# Substitution trials on a nanobody against a DUF2577 domain-containing protein

The target was a DUF2577 domain-containing protein from Bacillaceae.

Target sequence: MMVQMIKKIALEAVQAESPLRFLEAIVVSAPPDFQIKLRDNNKLIIPEDLISIAERLTELGKELKIGDRVMVAAIQGGQSFFIIDRIAE

Starting nanobody sequence, numbered sequentially rather than by an antibody scheme: EVQLVESGGGVVQPGRSLRLSCAASGFTFSNYLMHWVRQAPGKGLEWIGYISARGKARYNPSLKSLVTISRDDSTNTLYLQMNSLRAEDTAIYYCAKNKFGPFISYVFDDFDYWGKGTLVTVSS

Modelled complex:
Amino acid sequence: MMVQMIKKIALEAVQAESPLRFLEAIVVSAPPDFQIKLRDNNKLIIPEDLISIAERLTELGKELKIGDRVMVAAIQGGQSFFIIDRIAE
Amino acid sequence: EVQLVESGGGVVQPGRSLRLSCAASGFTFSNYLMHWVRQAPGKGLEWIGYISARGKARYNPSLKSLVTISRDDSTNTLYLQMNSLRAEDTAIYYCAKNKFGPFISYVFDDFDYWGKGTLVTVSS
């Protein structure tokens, strides 16, 4: 009884923090309305003001373009997203 | 219980402005992207726009010059400012919540809660 209650409280604490997740996405619009679409759910789009990108991807000649596959870190309980890099073909 | 209550509708003359409100309760409003949708008499639903959880708005291109969406997370209130109203803007106006938090979906079936709507009639 006590051990099961502690286990339940611990599981609920982990779920409440919404652990860091790595997600694959596709770029679906270009700046200034840059947006990405999660591969696991093709109808969900992450809006541009929730997205940050690695500085290297803002350099001339390295900019993201529509159709690029990217790896994304979901942080802050799924409220903020960081594009880590392109995924190689 | 999730509730969305629109207000501010009524009869207005062409060329005037109107601000609609949507009072939200029963969920963490600040975590959700919110939508405005309208339905003119005898027509289907028309998406007006959204405002993201962080306050960035995006609009139906056909309405972009006429509308502004804003939110006040301290009062859990969503707003629609409409300017230069025309007879074709006569409609029931709804606010809606999708079930995916901060994510965008343009599929109306993903809007799990809707208000009852507020009627705007543009008439002289």

All structures and changes in binding were computed predictions, and none was checked by experiment.

## Trial 1. S52→H and R58→G

The CDR2 substitutions S52→H and R58→G ranked worse than the starting design. Binder S52 had rested against target P47 and hydrogen-bonded to D49, while binder R58 had contacted target D33 and hydrogen-bonded to Q35. The variant could not be placed reliably on the target. Histidine may have been too bulky for the serine's site, but its effect was inseparable from the loss of the arginine.

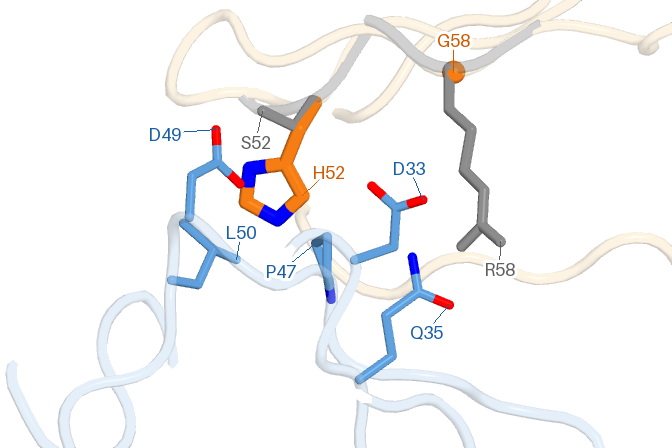
S52→H and R58→G overlaid on the earlier pose near target D33, Q35, P47 and D49, with old side chains gray, new ones orange and target residues blue. Only one of the repeated predictions is pictured each time, with dashes for its possible hydrogen bonds; the text goes by what most predictions agree on, which may be fewer bonds.

## Trial 2. Y50→F, R54→N and S105→G

Combining Y50→F and R54→N in CDR2 with S105→G in CDR3 had a negative predicted effect. Binder Y50 had hydrogen-bonded to target Q35, binder R54 had bonded to the backbone of target D49 and Q79, and the serine had only grazed target K43 and L44. No dependable pose emerged. Phenylalanine lacks the tyrosine hydroxyl and asparagine lacks arginine's reach, so lost hydrogen bonds were a plausible cause.

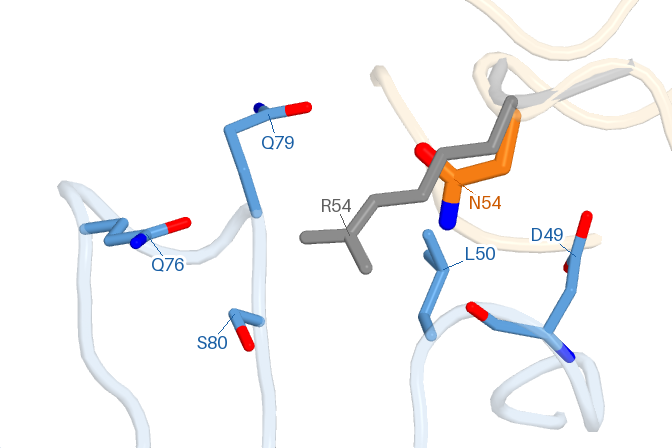
R54→N overlaid on the earlier pose, with target D49, L50, Q79 and S80.

## Trial 3. S52→K, R58→K and S105→M

The variant carrying S52→K, R58→K and S105→M came out behind in the prediction. Its placement was uncertain, leaving the new contacts unknown. Lysine kept the charge at binder position 58 and might have complemented target D49 from position 52. However, a long side chain may fit poorly where a short serine had met target P47 and D49, and neither of the other substitutions could be excluded as a cause.

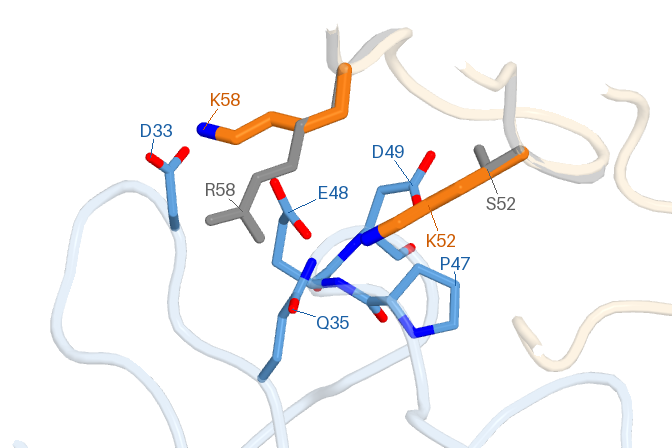
R58→K and S52→K overlaid on the earlier pose, with target D33, Q35, P47, E48 and D49.

## Trial 4. Y50→R

The single CDR2 substitution Y50→R was disfavored by the calculation. The tyrosine had hydrogen-bonded to target Q35, and no trustworthy arrangement was obtained with arginine. A long, positively charged side chain appeared unsuitable here, although the contacts did not show why.

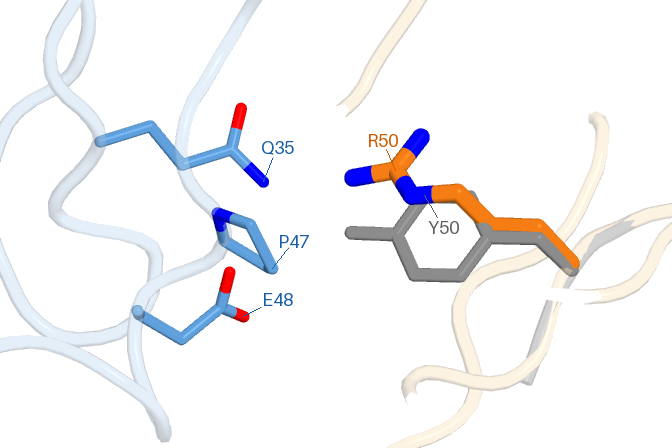
Y50→R overlaid on the earlier pose, with target Q35, P47 and E48.

## Trial 5. R58→L and F100→Y

With R58→L in CDR2 and F100→Y in CDR3, the modelled interface deteriorated, and the starting sequence remained the best design so far. The variant's pose was unresolved. Leucine could not reproduce the arginine's hydrogen bond to target Q35, whereas tyrosine preserved the type of ring that had lain against target L44. Position 58 was therefore the likelier source of the decline, on chemical grounds alone.

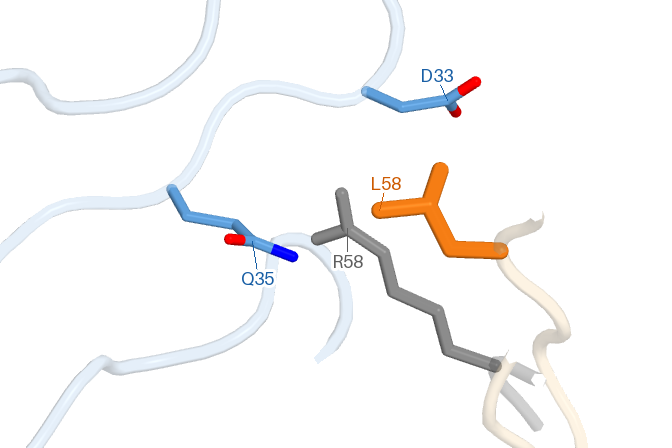
R58→L beside target D33 and Q35.

## Trial 6. V107→D

V107→D in CDR3 ranked far better and became the best design so far. Valine had made no persistent target contact, whereas aspartate formed a salt bridge with target K43. Pairing a carboxylate with this loop lysine probably accounted for much of the predicted gain.

Elsewhere, binder N31 gained a backbone hydrogen bond to target Q79, and binder P102 came against the same residue. Packing was lost between binder R58, Y106 and D110 and target D33, I45 and K43, respectively.

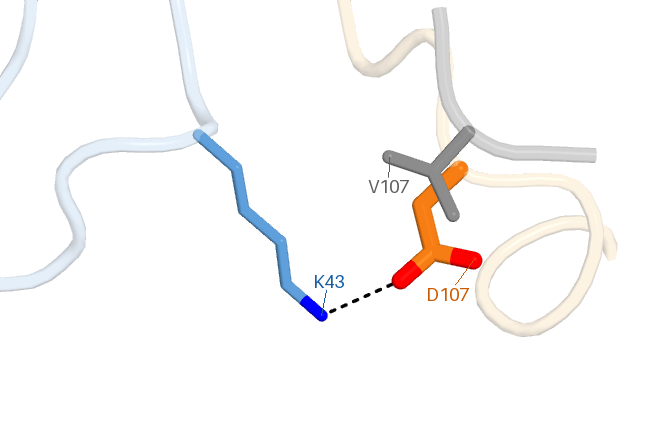
V107→D beside target K43.

## Trial 7. F100→Y, S105→G and D107→V

The CDR3 substitutions F100→Y, S105→G and D107→V came out far behind the best design so far in the prediction. The complex could not be modelled with confidence. Restoring valine removed the charge that had paired with target K43, which seemed the main liability given trial 6. Any effect of changing the ring beside target L44, or of a more flexible glycine in the loop, could not be separated out.

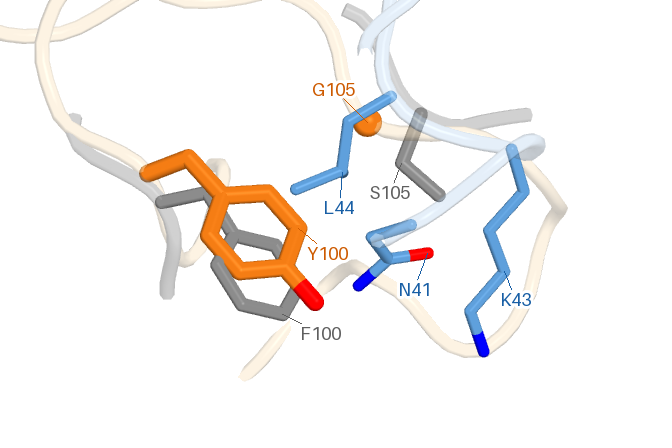
F100→Y and S105→G overlaid on the earlier pose, with target N41, K43 and L44.

## Trial 8. N31→L, A53→Q and D107→Q

N31→L in CDR1, A53→Q in CDR2 and D107→Q in CDR3 together had a strongly negative predicted effect. Binder L31 still touched target Q79 but lacked the earlier backbone hydrogen bond. Binder Q53 contacted target L50 and hydrogen-bonded to Q79, which alanine had only brushed. Binder Q107 lay against target K43 but, being neutral, formed no salt bridge. The decline despite the new contacts at position 53 suggested that the charge at 107 mattered more than proximity alone.

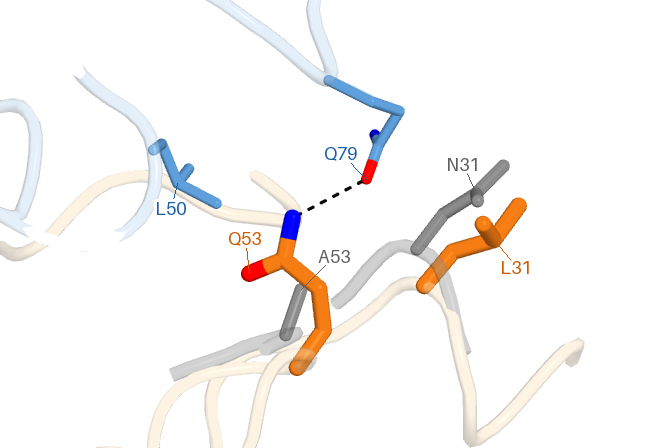
N31→L and A53→Q beside target L50 and Q79.

## Trial 9. K56→H

The calculation disfavored K56→H in CDR2. The lysine had formed salt bridges with target D33 and E48 and a backbone hydrogen bond with D49. Histidine scarcely reached these acidic residues, and binder S52 also lost its packing against target P47. A shorter, mostly neutral side chain was presumably a poorer partner for this negatively charged patch.

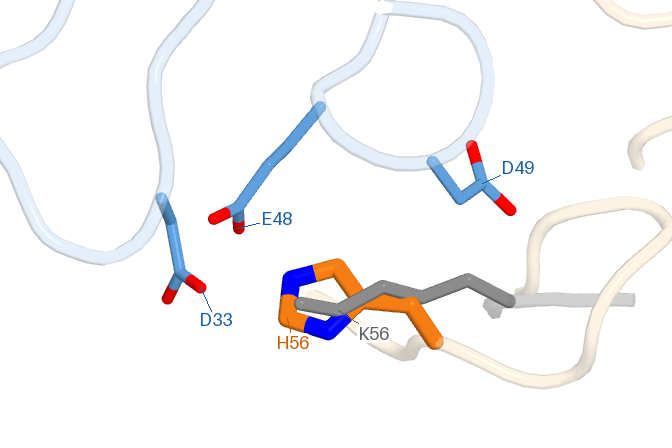
K56→H beside target D33, E48 and D49.

## Trial 10. S52→T and P102→F

The modelled interface deteriorated sharply with S52→T in CDR2 and P102→F in CDR3. Binder S52 had engaged target P47 and D49, and binder P102 had sat against target L50 and Q79. No reliable pose was found for the variant. Replacing proline with a large aromatic residue may have altered the loop's shape or crowded the surface, although the threonine could also have contributed.

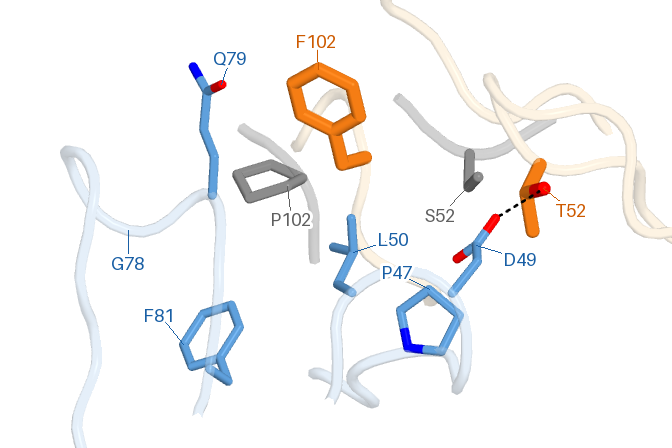
P102→F and S52→T beside target P47, D49, L50, Q79 and F81.

## Trial 11. N31→L and Y50→N

N31→L in CDR1 with Y50→N in CDR2 came out ahead in the prediction, and both were carried forward. Binder L31 kept contact with target Q79 without the backbone hydrogen bond, and binder N50 made no lasting contact where tyrosine had bonded to target Q35.

These local losses did not explain the gain, which may have reflected a rearrangement nearby. Binder R58 acquired a salt bridge with target D49, and binder Y106 regained contact with target I45. Meanwhile, binder K56 lost its bonds to target D33 and D49, and binder R54 its packing against D49.

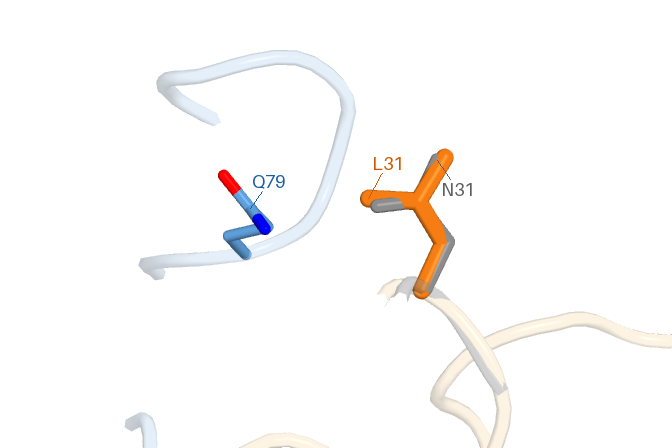
N31→L beside target Q79, with the old binder overlaid on the new pose.

## Trial 12. L33→V and I104→L

L33→V in CDR1 with I104→L in CDR3 ranked far worse. Binder V33 lost the leucine's marginal contact with target P47. Binder L104 retained both the main-chain hydrogen bond with target I45 and the packing against I45 and P47, so the direct contacts explained little.

Binder L31, P102 and F103, however, lost contact with target Q79, F81 and L38, respectively, while P102 gained target L50. One or both of these conservative substitutions may have shifted how the loops were seated.

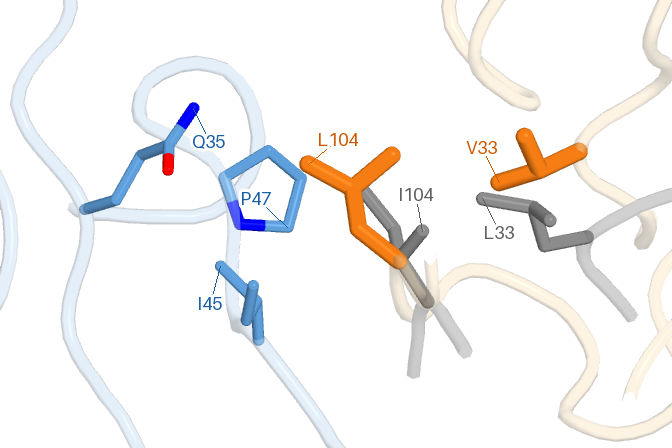
I104→L and L33→V beside target Q35, I45 and P47.

## Trial 13. F100→S, F103→M and Y106→I

The predicted effect of F100→S, F103→M and Y106→I, all in CDR3, was large and negative. Binder F100 had covered target L44, binder Y106 had met target I45, and binder F103 had nestled among target L38, L44, I46 and F81. The variant had no well-defined placement. Removing these aromatic rings together probably left the target's hydrophobic surface poorly covered, but their individual shares were unknown.

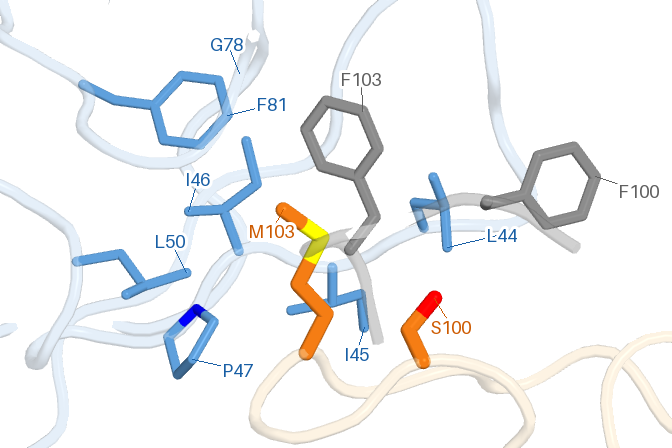
F103→M and F100→S beside target L44, I45, I46 and F81.

## Trial 14. S52→T, F100→Y and F103→Y

The combination of S52→T, F100→Y and F103→Y fell behind in the prediction. Both tyrosines kept the contacts of the phenylalanines, and binder T52 kept the hydrogen bond to target D49 while adding packing against P47 and D49. Binder R58 lost salt bridges with target E48 and D49. That loss, or the cost of placing the hydroxyl of binder Y103 among nonpolar target residues, could have explained the result.

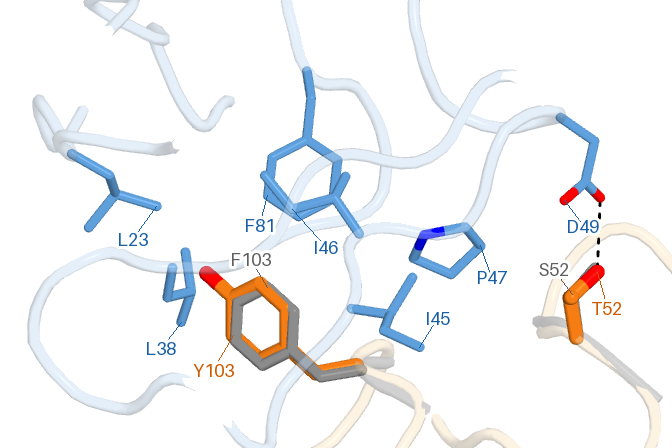
F103→Y and S52→T beside target L23, L38, I46, P47, D49 and F81.

## Trial 15. A53→I, K99→S and F100→Y

With A53→I in CDR2 and K99→S and F100→Y in CDR3, the modelled interface improved, giving a new best design so far. Binder I53 reached target L50 and Q79, where alanine had made no stable contact. Binder Y100 stayed against target L44, and neither residue at binder position 99 engaged the target consistently.

Binder P102 and D107 also gained packing against target G78 and K43, respectively, while binder R54 lost a hydrogen bond to target S80. The added nonpolar bulk at position 53 was a plausible contributor, although this trial did not isolate it.

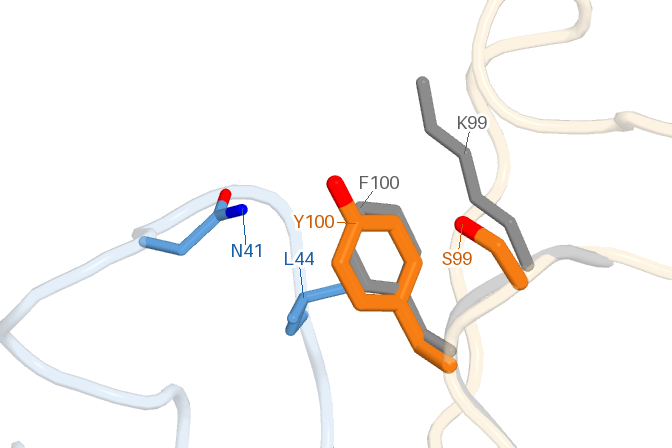
F100→Y and K99→S, with target N41 and L44.

## Trial 16. I53→A

The reversion I53→A ranked worse than the best design so far. Alanine gave up the isoleucine's contacts with target L50 and Q79. Because binder S99 and Y100 were retained, this comparison isolated a predicted benefit of I53, most likely from filling space beside the target leucine.

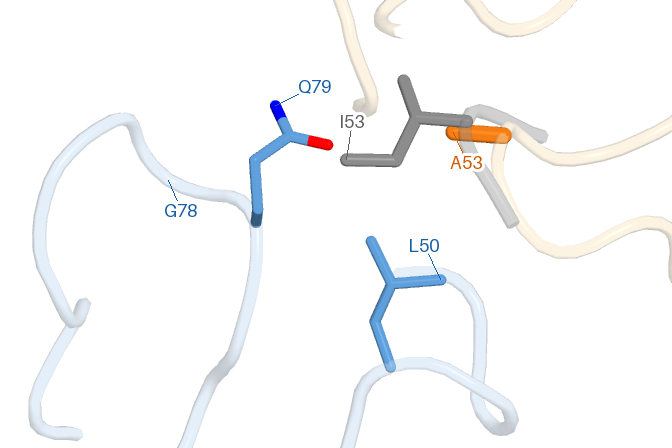
I53→A beside target L50, G78 and Q79.

## Trial 17. Y100→I, I104→F and D107→W

The CDR3 set Y100→I, I104→F and D107→W was heavily disfavored by the calculation. Binder Y100 had contacted target L44, binder I104 had fitted against target I45 and P47, and binder D107 had paired with target K43. The new pose was too uncertain to interpret. Loss of the acidic group and crowding by the larger rings were both reasonable explanations.

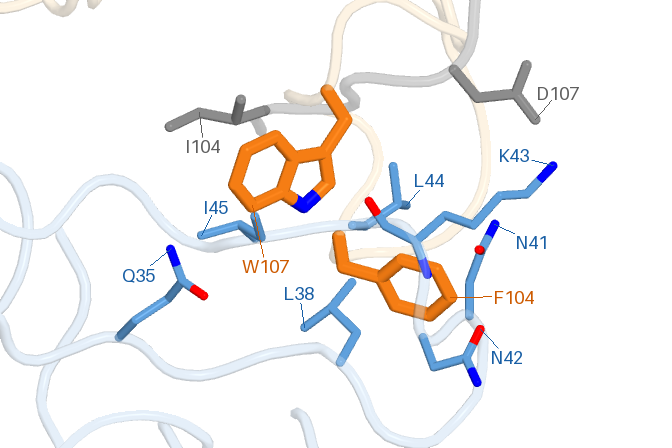
I104→F and D107→W overlaid on the earlier pose, with target L38, N41, K43, L44 and I45.

## Trial 18. I104→W

On its own, I104→W came out far behind in the prediction. Tryptophan preserved the main-chain hydrogen bond and packing with target I45 but no longer touched P47, and binder P102 lost contact with target G78. The backbone pairing thus appeared insufficient without a side chain that matched the surface formed by target I45 and P47.

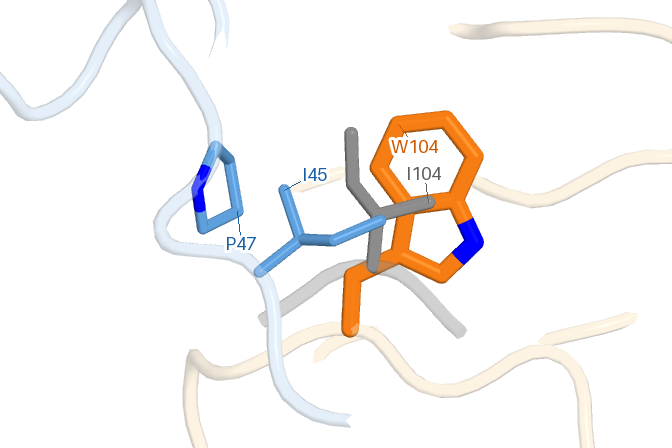
I104→W beside target I45 and P47.

## Final design and preferences of the target

The best design overall came from trial 15 and carried N31→L, Y50→N, A53→I, K99→S, F100→Y and V107→D. It ranked far better than the start, and its interface was predicted with moderate confidence.

Final nanobody sequence: EVQLVESGGGVVQPGRSLRLSCAASGFTFSLYLMHWVRQAPGKGLEWIGNISIRGKARYNPSLKSLVTISRDDSTNTLYLQMNSLRAEDTAIYYCAKNSYGPFISYDFDDFDYWGKGTLVTVSS

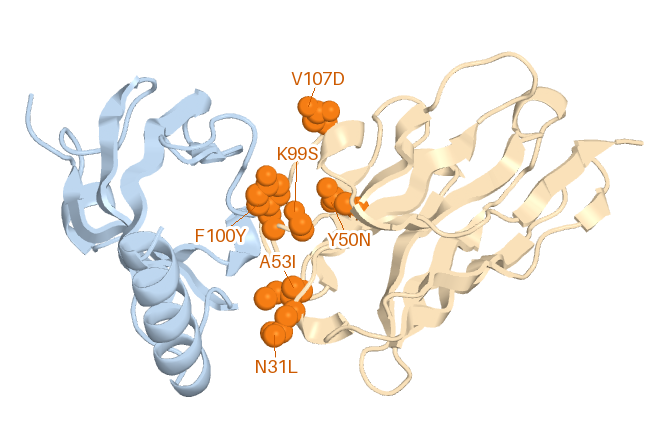
The final complex, with the target pale blue, the binder pale orange and side chains that differ from the start as orange spheres.

The predictions favored a largely hydrophobic CDR3 laid along the target's K43–P47 loop. At its center, binder F103 sat among target L23, L38, L44, I46 and F81, and binder I104 paired with the backbone of target I45 while contacting I45 and P47. Aromatic residues at binder positions 100 and 106 covered target L44 and I45, and binder P102 met target G78 and F81. Aspartate at binder position 107, which joined binder D110 in pairing with target K43, gave the clearest predicted gain.

In CDR2, the calculation favored isoleucine at 53 against target L50 and Q79, and a small hydrogen-bonding serine at 52 beside target D49. Long basic side chains were retained at 54, 56 and 58, around the acidic target helix containing E48 and D49. The preferences at binder positions 53, 56, 104 and 107 were supported by single substitutions, whereas the others rested on combined changes or contacts alone.

The predictions argued against removing the binder's negative charge at 107 and against arginine at 50, alanine at 53, histidine at 56 or tryptophan at 104. More tentatively, they disfavored enlarging S52, replacing P102 or F103, and stripping CDR3 of its aromatic rings.